# Side-chain changes in a minibinder against a tRNA-modifying enzyme

This site on the tRNA-uridine aminocarboxypropyltransferase from Pseudobdellovibrionaceae posed a problem of mixed chemistry. Lysines and arginines lay close to nonpolar side chains and exposed loop backbone, so a binder had to cover greasy surface without stranding polar groups away from water.

Target sequence: MLQRKRKTKSPCPECFLHPNLCICEVITSIQTKAKLSLIVHAKELKRTTNTGRLALKVLENSQMIVRGQNREPVDLSPLINDDYQSLLFFPADDAVQLTESFIKNISKPIHLLVPDGNWRQASKVAIRHPELKTLPRVMITKPNMAREHLRAESSEIGMATLQAIAEAFRIIEGETSYELLMKVYRAKLENTLKGRGQQSRVSIDPAGSIS

Starting binder, a helical protein of 94 residues: MSKFEKKVEKSLEMSDEEYEEFLDYVGSILFDMVWYVLLNFPNDPNLGEFLQFMFKFRKADEMTRKEYKKLLKEMTKFLKENMPEVYEKYIVGN

In silico complex, binder last:
Amino acid sequence: MLQRKRKTKSPCPECFLHPNLCICEVITSIQTKAKLSLIVHAKELKRTTNTGRLALKVLENSQMIVRGQNREPVDLSPLINDDYQSLLFFPADDAVQLTESFIKNISKPIHLLVPDGNWRQASKVAIRHPELKTLPRVMITKPNMAREHLRAESSEIGMATLQAIAEAFRIIEGETSYELLMKVYRAKLENTLKGRGQQSRVSIDPAGSIS
Amino acid sequence: MSKFEKKVEKSLEMSDEEYEEFLDYVGSILFDMVWYVLLNFPNDPNLGEFLQFMFKFRKADEMTRKEYKKLLKEMTKFLKENMPEVYEKYIVGN
């Protein structure tokens, strides 16, 4: 039962929802051959609407790498090893489509590197980290049209990375990982909308939202 | 005028701190917009031009405020005229 009396701004540190709307108990984790590395700018760590980190709770073979914390760039070369074929997952002019046919040509397990955050920070990862320059760059432009996909009904910022990761893992790992990721996506979207219906949205964002 | 468009019009008058927050605000909208377009409009004939705007925005930190404002207004006009569902969701809806 959701309570309309909740006025605190102490969201769950994991899902960023009010504690009464927390979705963490619906998260089922899965072990996959593929690995996920979420590359996040330090400025985004405190942003309550960023949901890409929820993918880390579903995918056990995953990690988060923080960049931009110090003046000196973090060295990302340890993310690249011969046990995996690493792919940089981000829309770019030199990105190819991540498809089943693309995956068929790769014998190693995939390590998906995902820049996350606002466009300004995420789009610079390949430029700022030349150690990633030789990696194949991939993106997705064609989800499965025969299946109903839950679309965001609002312009809620931060929902896109989780959906994009879900679509990528559908191709790389199959339907089970997709379904578990999308379960979290739908729960987050649904409970975000419930929270809006139970409280005023007048300047409650502590991250300095411009409103 | 939407909140997004109002902020764009006021961007030249912002303090440096406000402007950094503005850049991050726009960047968050653009990030979600890019993925929304890729996942929902893969065959749109305007996709190529849309992506060219996004690739120009990768250099936002190298632009003057006037250049950035001009690019934002050009993108907004492009969306309104050519991709109205995207315009409504990300420009009007913010």

All structures and outcomes here were computed predictions, and none was checked by experiment. Each trial changed the incumbent, the best binder up to that point, and was compared with it.

## Trial 1: K7Q

Once K7Q was in place, the binder was predicted to hold the target as before. Neither lysine nor glutamine at this helix 1 position made steady contact with the target, so the lost charge had no lasting partner. The starting design remained the incumbent.

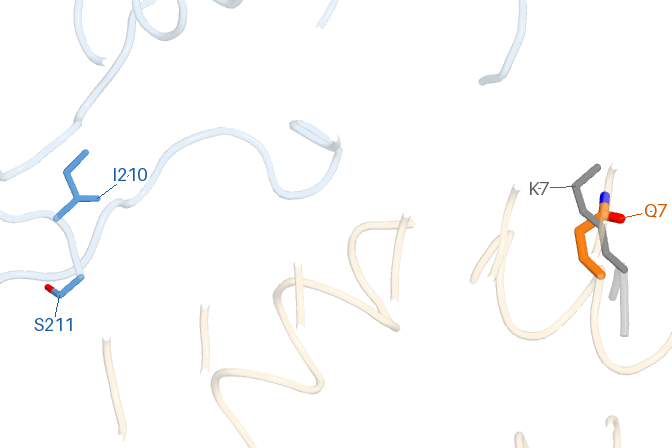
K7Q with target I210 and S211, showing the old side chain in gray, the new one in orange and target residues in blue. Throughout, dashed lines are the polar contacts of just the one model drawn; the text counts only contacts that most of the models share.

## Trial 2: F22Y

F22Y, when placed in the incumbent, left modelled binding where it was. This helix 2 ring had no steady target contact with or without the hydroxyl. Elsewhere, binder P42 came to rest against target P143, to no evident benefit. The change was not kept.

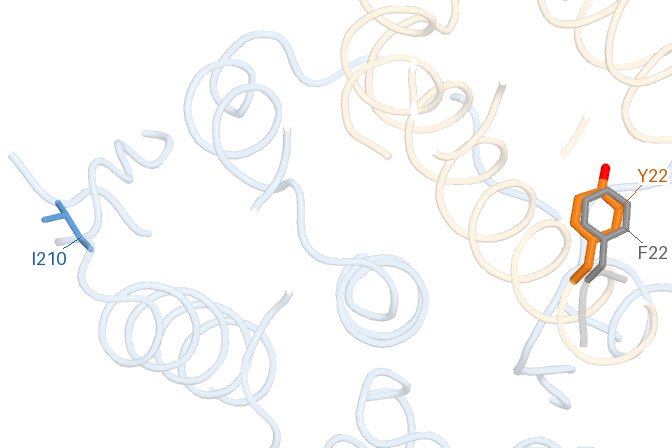
F22Y with target I210.

## Trial 3: D32E/L38D

The computed verdict on D32E/L38D was that it destabilized binding. In helix 2, binder D32 had lain against target I157 and A160 and hydrogen-bonded to the backbone of G158. Glutamate kept these contacts and also bonded to the backbone of target M159 and A160.

Binder L38, in the same helix, had covered target P91 and T141, whereas aspartate shifted to M139 and I140 and bonded to the I140 backbone. Putting a charge on a largely nonpolar patch plausibly cost more than the new bonds returned, but neither change was tested alone. Both were dropped.

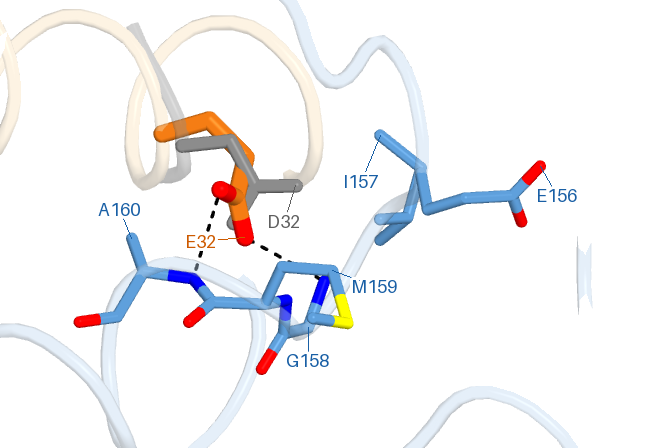
D32E with the target stretch from E156 to A160.

## Trial 4: F55Y

With F55Y, the binder was expected to bind just as before. Both rings at this helix 3 position rested on target A92 and D93, and tyrosine added a hydrogen bond to the D93 backbone. That bond may only have replaced one to water. The incumbent stood.

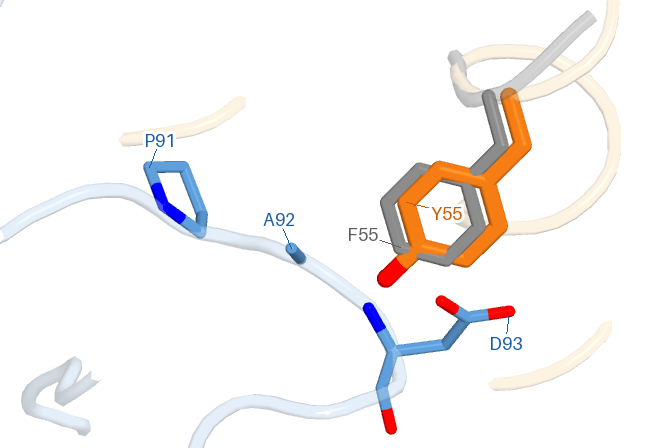
F55Y with target P91, A92 and D93.

## Trial 5: F31M

F31M was a predicted gain for binding. From helix 2, phenylalanine had pressed against target F90, G117, N118, W119 and A122. Methionine kept all of these but G117, and binder D32 gained a hydrogen bond to the backbone of target A160. A flexible nonpolar chain probably fitted this recess more easily than a rigid ring. The variant became the incumbent.

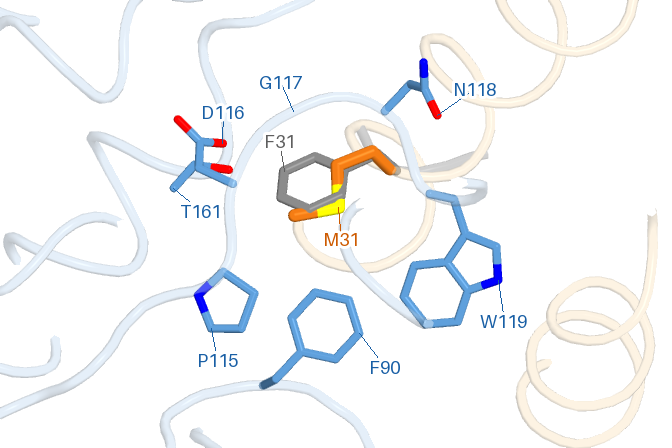
F31M with target F90, P115 through W119, and T161.

## Trial 6: S28A

Incorporating S28A did not alter predicted affinity. The helix 2 serine had only grazed target R47, N118, W119 and I157, and alanine still brushed all but R47. The hydroxyl seemed to contribute little here. The incumbent kept its serine.

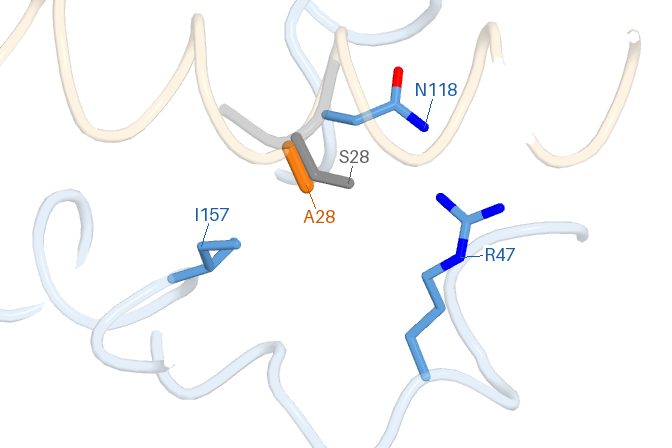
S28A with target R47, N118 and I157.

## Trial 7: E85Q

Once E85Q was introduced, the modelled binder held the target as before. Glutamate in helix 5 had formed a salt bridge with target R151, while glutamine found no steady partner. Water competes strongly for exposed charges, which might explain why the bridge was dispensable. The change was not carried forward.

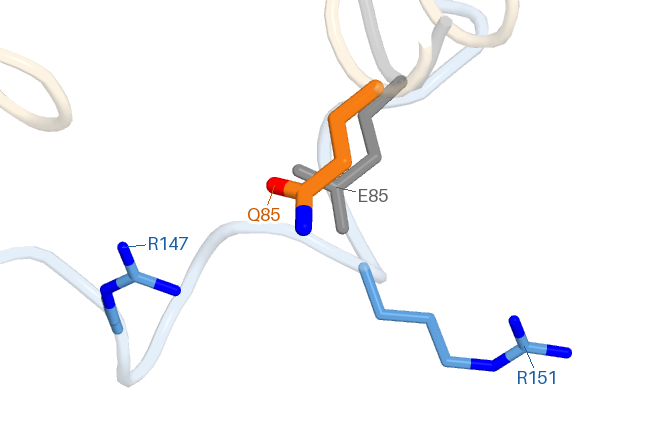
E85Q with target R147 and R151.

## Trial 8: R58G

R58G, when placed in the incumbent, shifted predicted binding favorably. Arginine in helix 3 had leaned on target S123, while glycine only skimmed W119, S123 and I127. Elsewhere, binder M31 gained contact with target G117, and binder A60 with target R120.

Glycine usually destabilizes a helix, but removing a long, positive side chain near a basic part of the target may have let neighboring residues settle closer. R58G joined F31M in the incumbent.

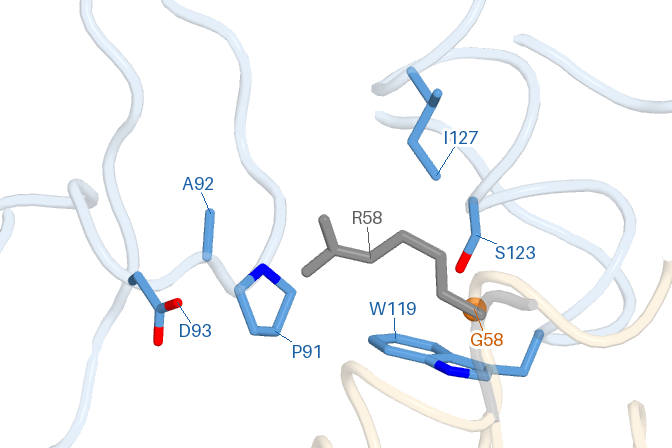
R58G with target P91 through D93, W119, S123 and I127.

## Trial 9: M31H

For M31H, the computed verdict was a severe destabilization of binding. Methionine had fitted among target F90, G117, N118, W119 and A122. Histidine held on to only N118 and W119, although it added a hydrogen bond to target T161. Binder D32 also lost its bond to the backbone of target M159. A rigid, polar ring probably filled the recess poorly and was costly to strip of water. Methionine stayed.

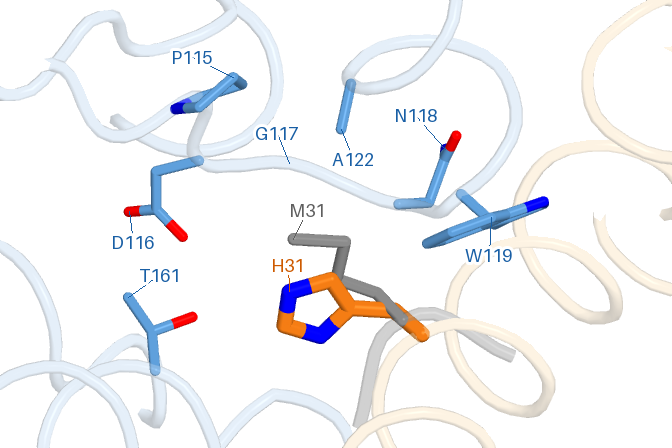
M31H with target P115 through W119, A122 and T161.

## Trial 10: Q52N

With Q52N, the binder was predicted to bind about as avidly as before. Glutamine in helix 3 had hydrogen-bonded to target D93, and the shorter asparagine made no lasting contact. The bond appeared to be worth little, and the incumbent was unchanged.

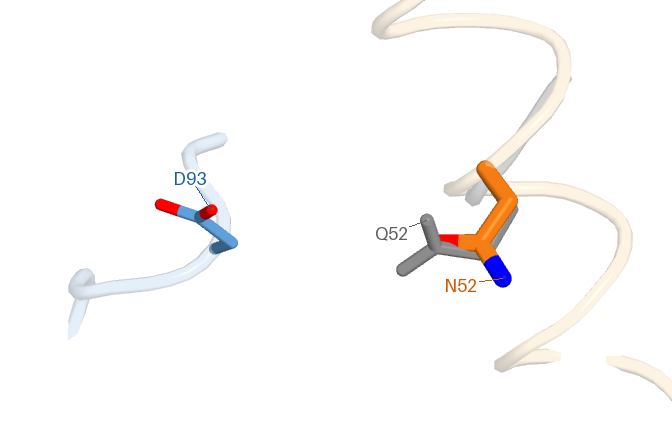
Q52N with target D93.

## Trial 11: N43I/K59D

N43I/K59D was a loss for modelled binding. Binder position 43, in a loop, had no steady target contact before or after. In helix 3, K59 had lightly touched target I127, and aspartate did not. Binder M31 lost contact with target G117, as did binder A60 with target R120. The changed residues' own contacts did not explain the result, though these other losses suggested a shift in seating. The pair was discarded.

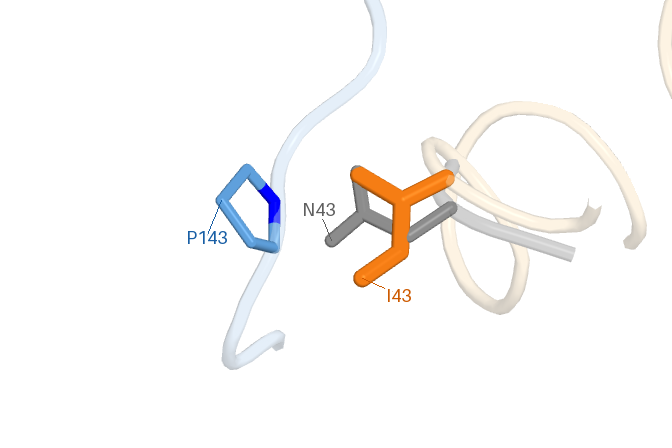
N43I with target P143.

## Trial 12: Q52H/M54W

Incorporating Q52H/M54W reduced predicted affinity. In helix 3, histidine gave up the hydrogen bond to target D93, while tryptophan, like methionine, lay against target W119 and kept a backbone hydrogen bond to it. Binder D61 gained packing against target K124, but binder M31, D32 and A60 lost contacts with target G117, M159 and R120, respectively.

Losing the D93 bond had been harmless in Q52N, so the bulk of tryptophan was a reasonable suspect, although histidine could not be cleared. Neither change was kept.

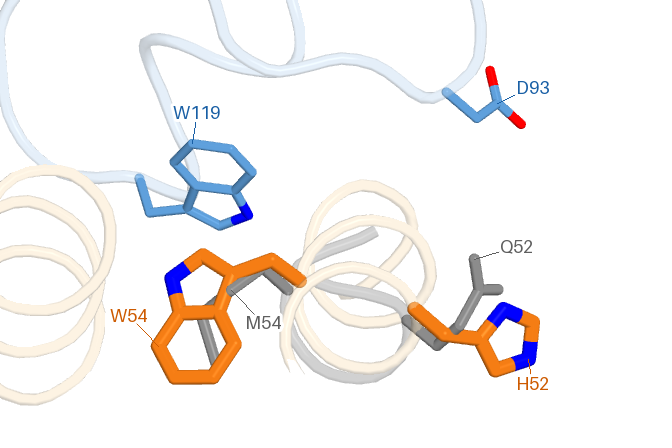
Q52H/M54W with target D93 and W119.

## Trial 13: S28A/F55H

Once S28A/F55H was introduced, the binder was predicted to hold the target more tightly. Binder position 28 made only glancing contacts before and after. Binder F55 had rested on target P91, A92 and D93, whereas histidine made no steady contact, and binder L51 now met target D93. Binder M31 lost packing against target F90 and G117, and binder D32 against target A160.

These contacts did not readily explain the gain. S28A alone had been neutral in an earlier incumbent, which pointed to F55H or the combination, but F55H was never isolated. Both changes entered the incumbent.

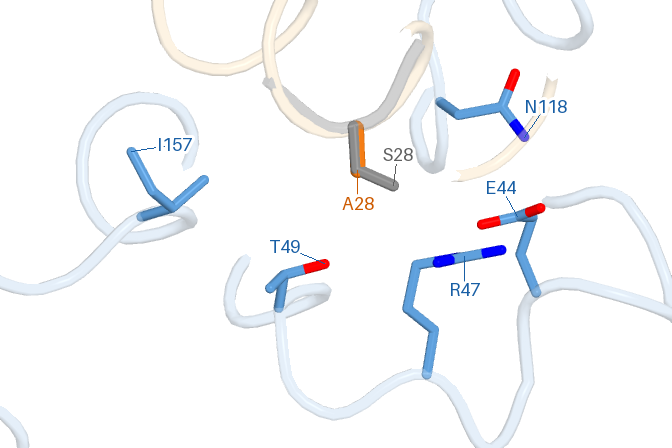
S28A with target E44, R47, T49, N118 and I157.

## Trial 14: W35S

W35S, when placed in the incumbent, shifted computed binding unfavorably. The helix 2 tryptophan had spread across target F89, P91, M139, A160, T161 and A164, while serine scarcely reached A160. Binder M31 also lost contact with target A122. The small, polar side chain presumably left a broad hydrophobic pocket unfilled. Tryptophan was retained.

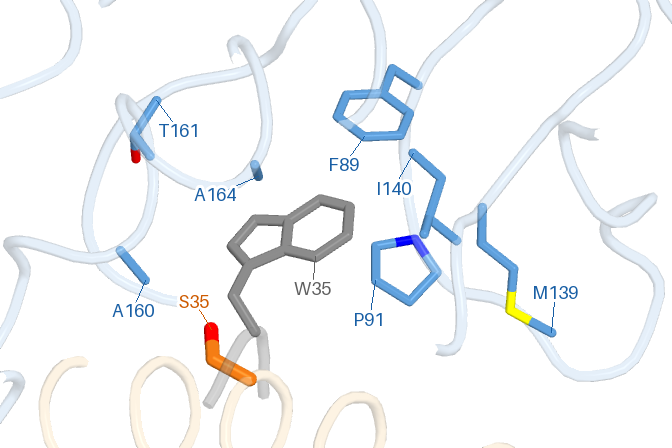
W35S with target F89, P91, M139, I140, A160, T161 and A164.

## Trial 15: E85D

The predicted verdict on E85D was neutral for binding. In this incumbent the glutamate only brushed target R151, and the shorter aspartate had no steady contact. Like E85Q, this suggested a peripheral position. The incumbent stood.

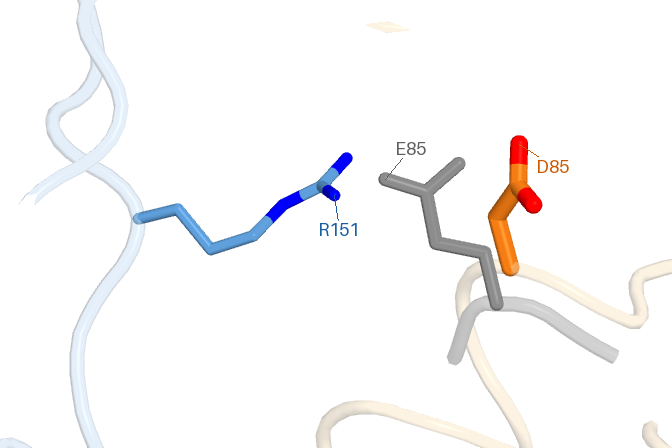
E85D with target R151.

## Trial 16: E20P

With E20P, the binder was expected to bind much as before. Glutamate in helix 2 had formed salt bridges with target K43 and R120, and proline made no steady contact. Proline can also disrupt a helix, so the tolerance was notable. Nearby binder D24 may have been enough to satisfy those target charges. The change was not adopted.

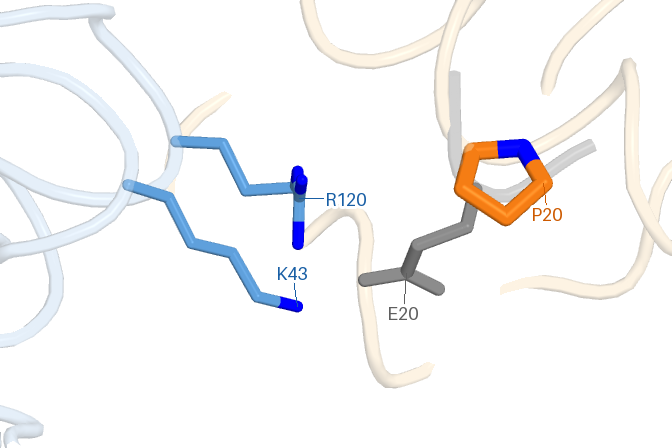
E20P with target K43 and R120.

## The resulting design: S28A/F31M/F55H/R58G

The incumbent from trial 13 was the best design overall. It was predicted to bind far better than the start, and its interface was modelled with confidence.

Final sequence: MSKFEKKVEKSLEMSDEEYEEFLDYVGAILMDMVWYVLLNFPNDPNLGEFLQFMHKFGKADEMTRKEYKKLLKEMTKFLKENMPEVYEKYIVGN

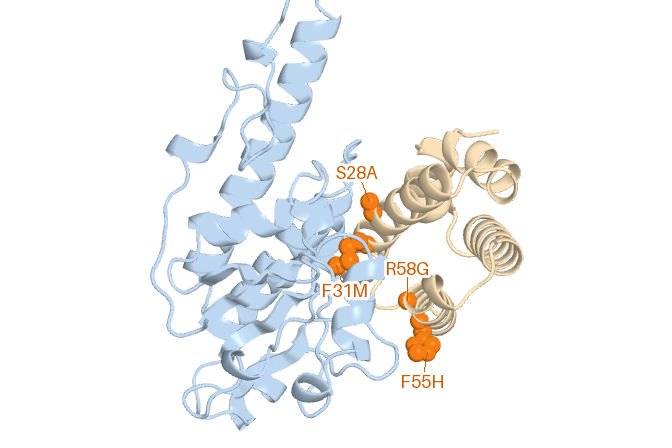
The whole final complex, with the target in pale blue, the binder in pale orange and the side chains changed by S28A/F31M/F55H/R58G as orange spheres.

## What the predictions favored

The predictions favored a nonpolar face on binder helix 2. Position 31 did best with flexible methionine beside target N118, W119 and A122, and position 35 preferred tryptophan to serine in the pocket around target F89, P91 and A160. Binder L30, V34, L38 and L39 extended that face.

Polar contacts framed it in the model, although their individual worth was not isolated. Binder D32 bonded to the target backbone from G158 to A160, and binder D24 and D61 paired with the basic patch around target R120. Binder G27 and M54 made backbone hydrogen bonds to target W119.

On helix 3, the predictions favored glycine over arginine at 58, and histidine at 55 when accompanied by alanine at 28. The polar contacts of binder positions 20, 52 and 85 could each be given up without evident cost.

The predictions argued most strongly against histidine at 31, and also against serine at 35 and the pairs D32E/L38D, N43I/K59D and Q52H/M54W. Overall, they favored a good nonpolar fit at the center of the site over extra hydrogen bonds or salt bridges at its edge.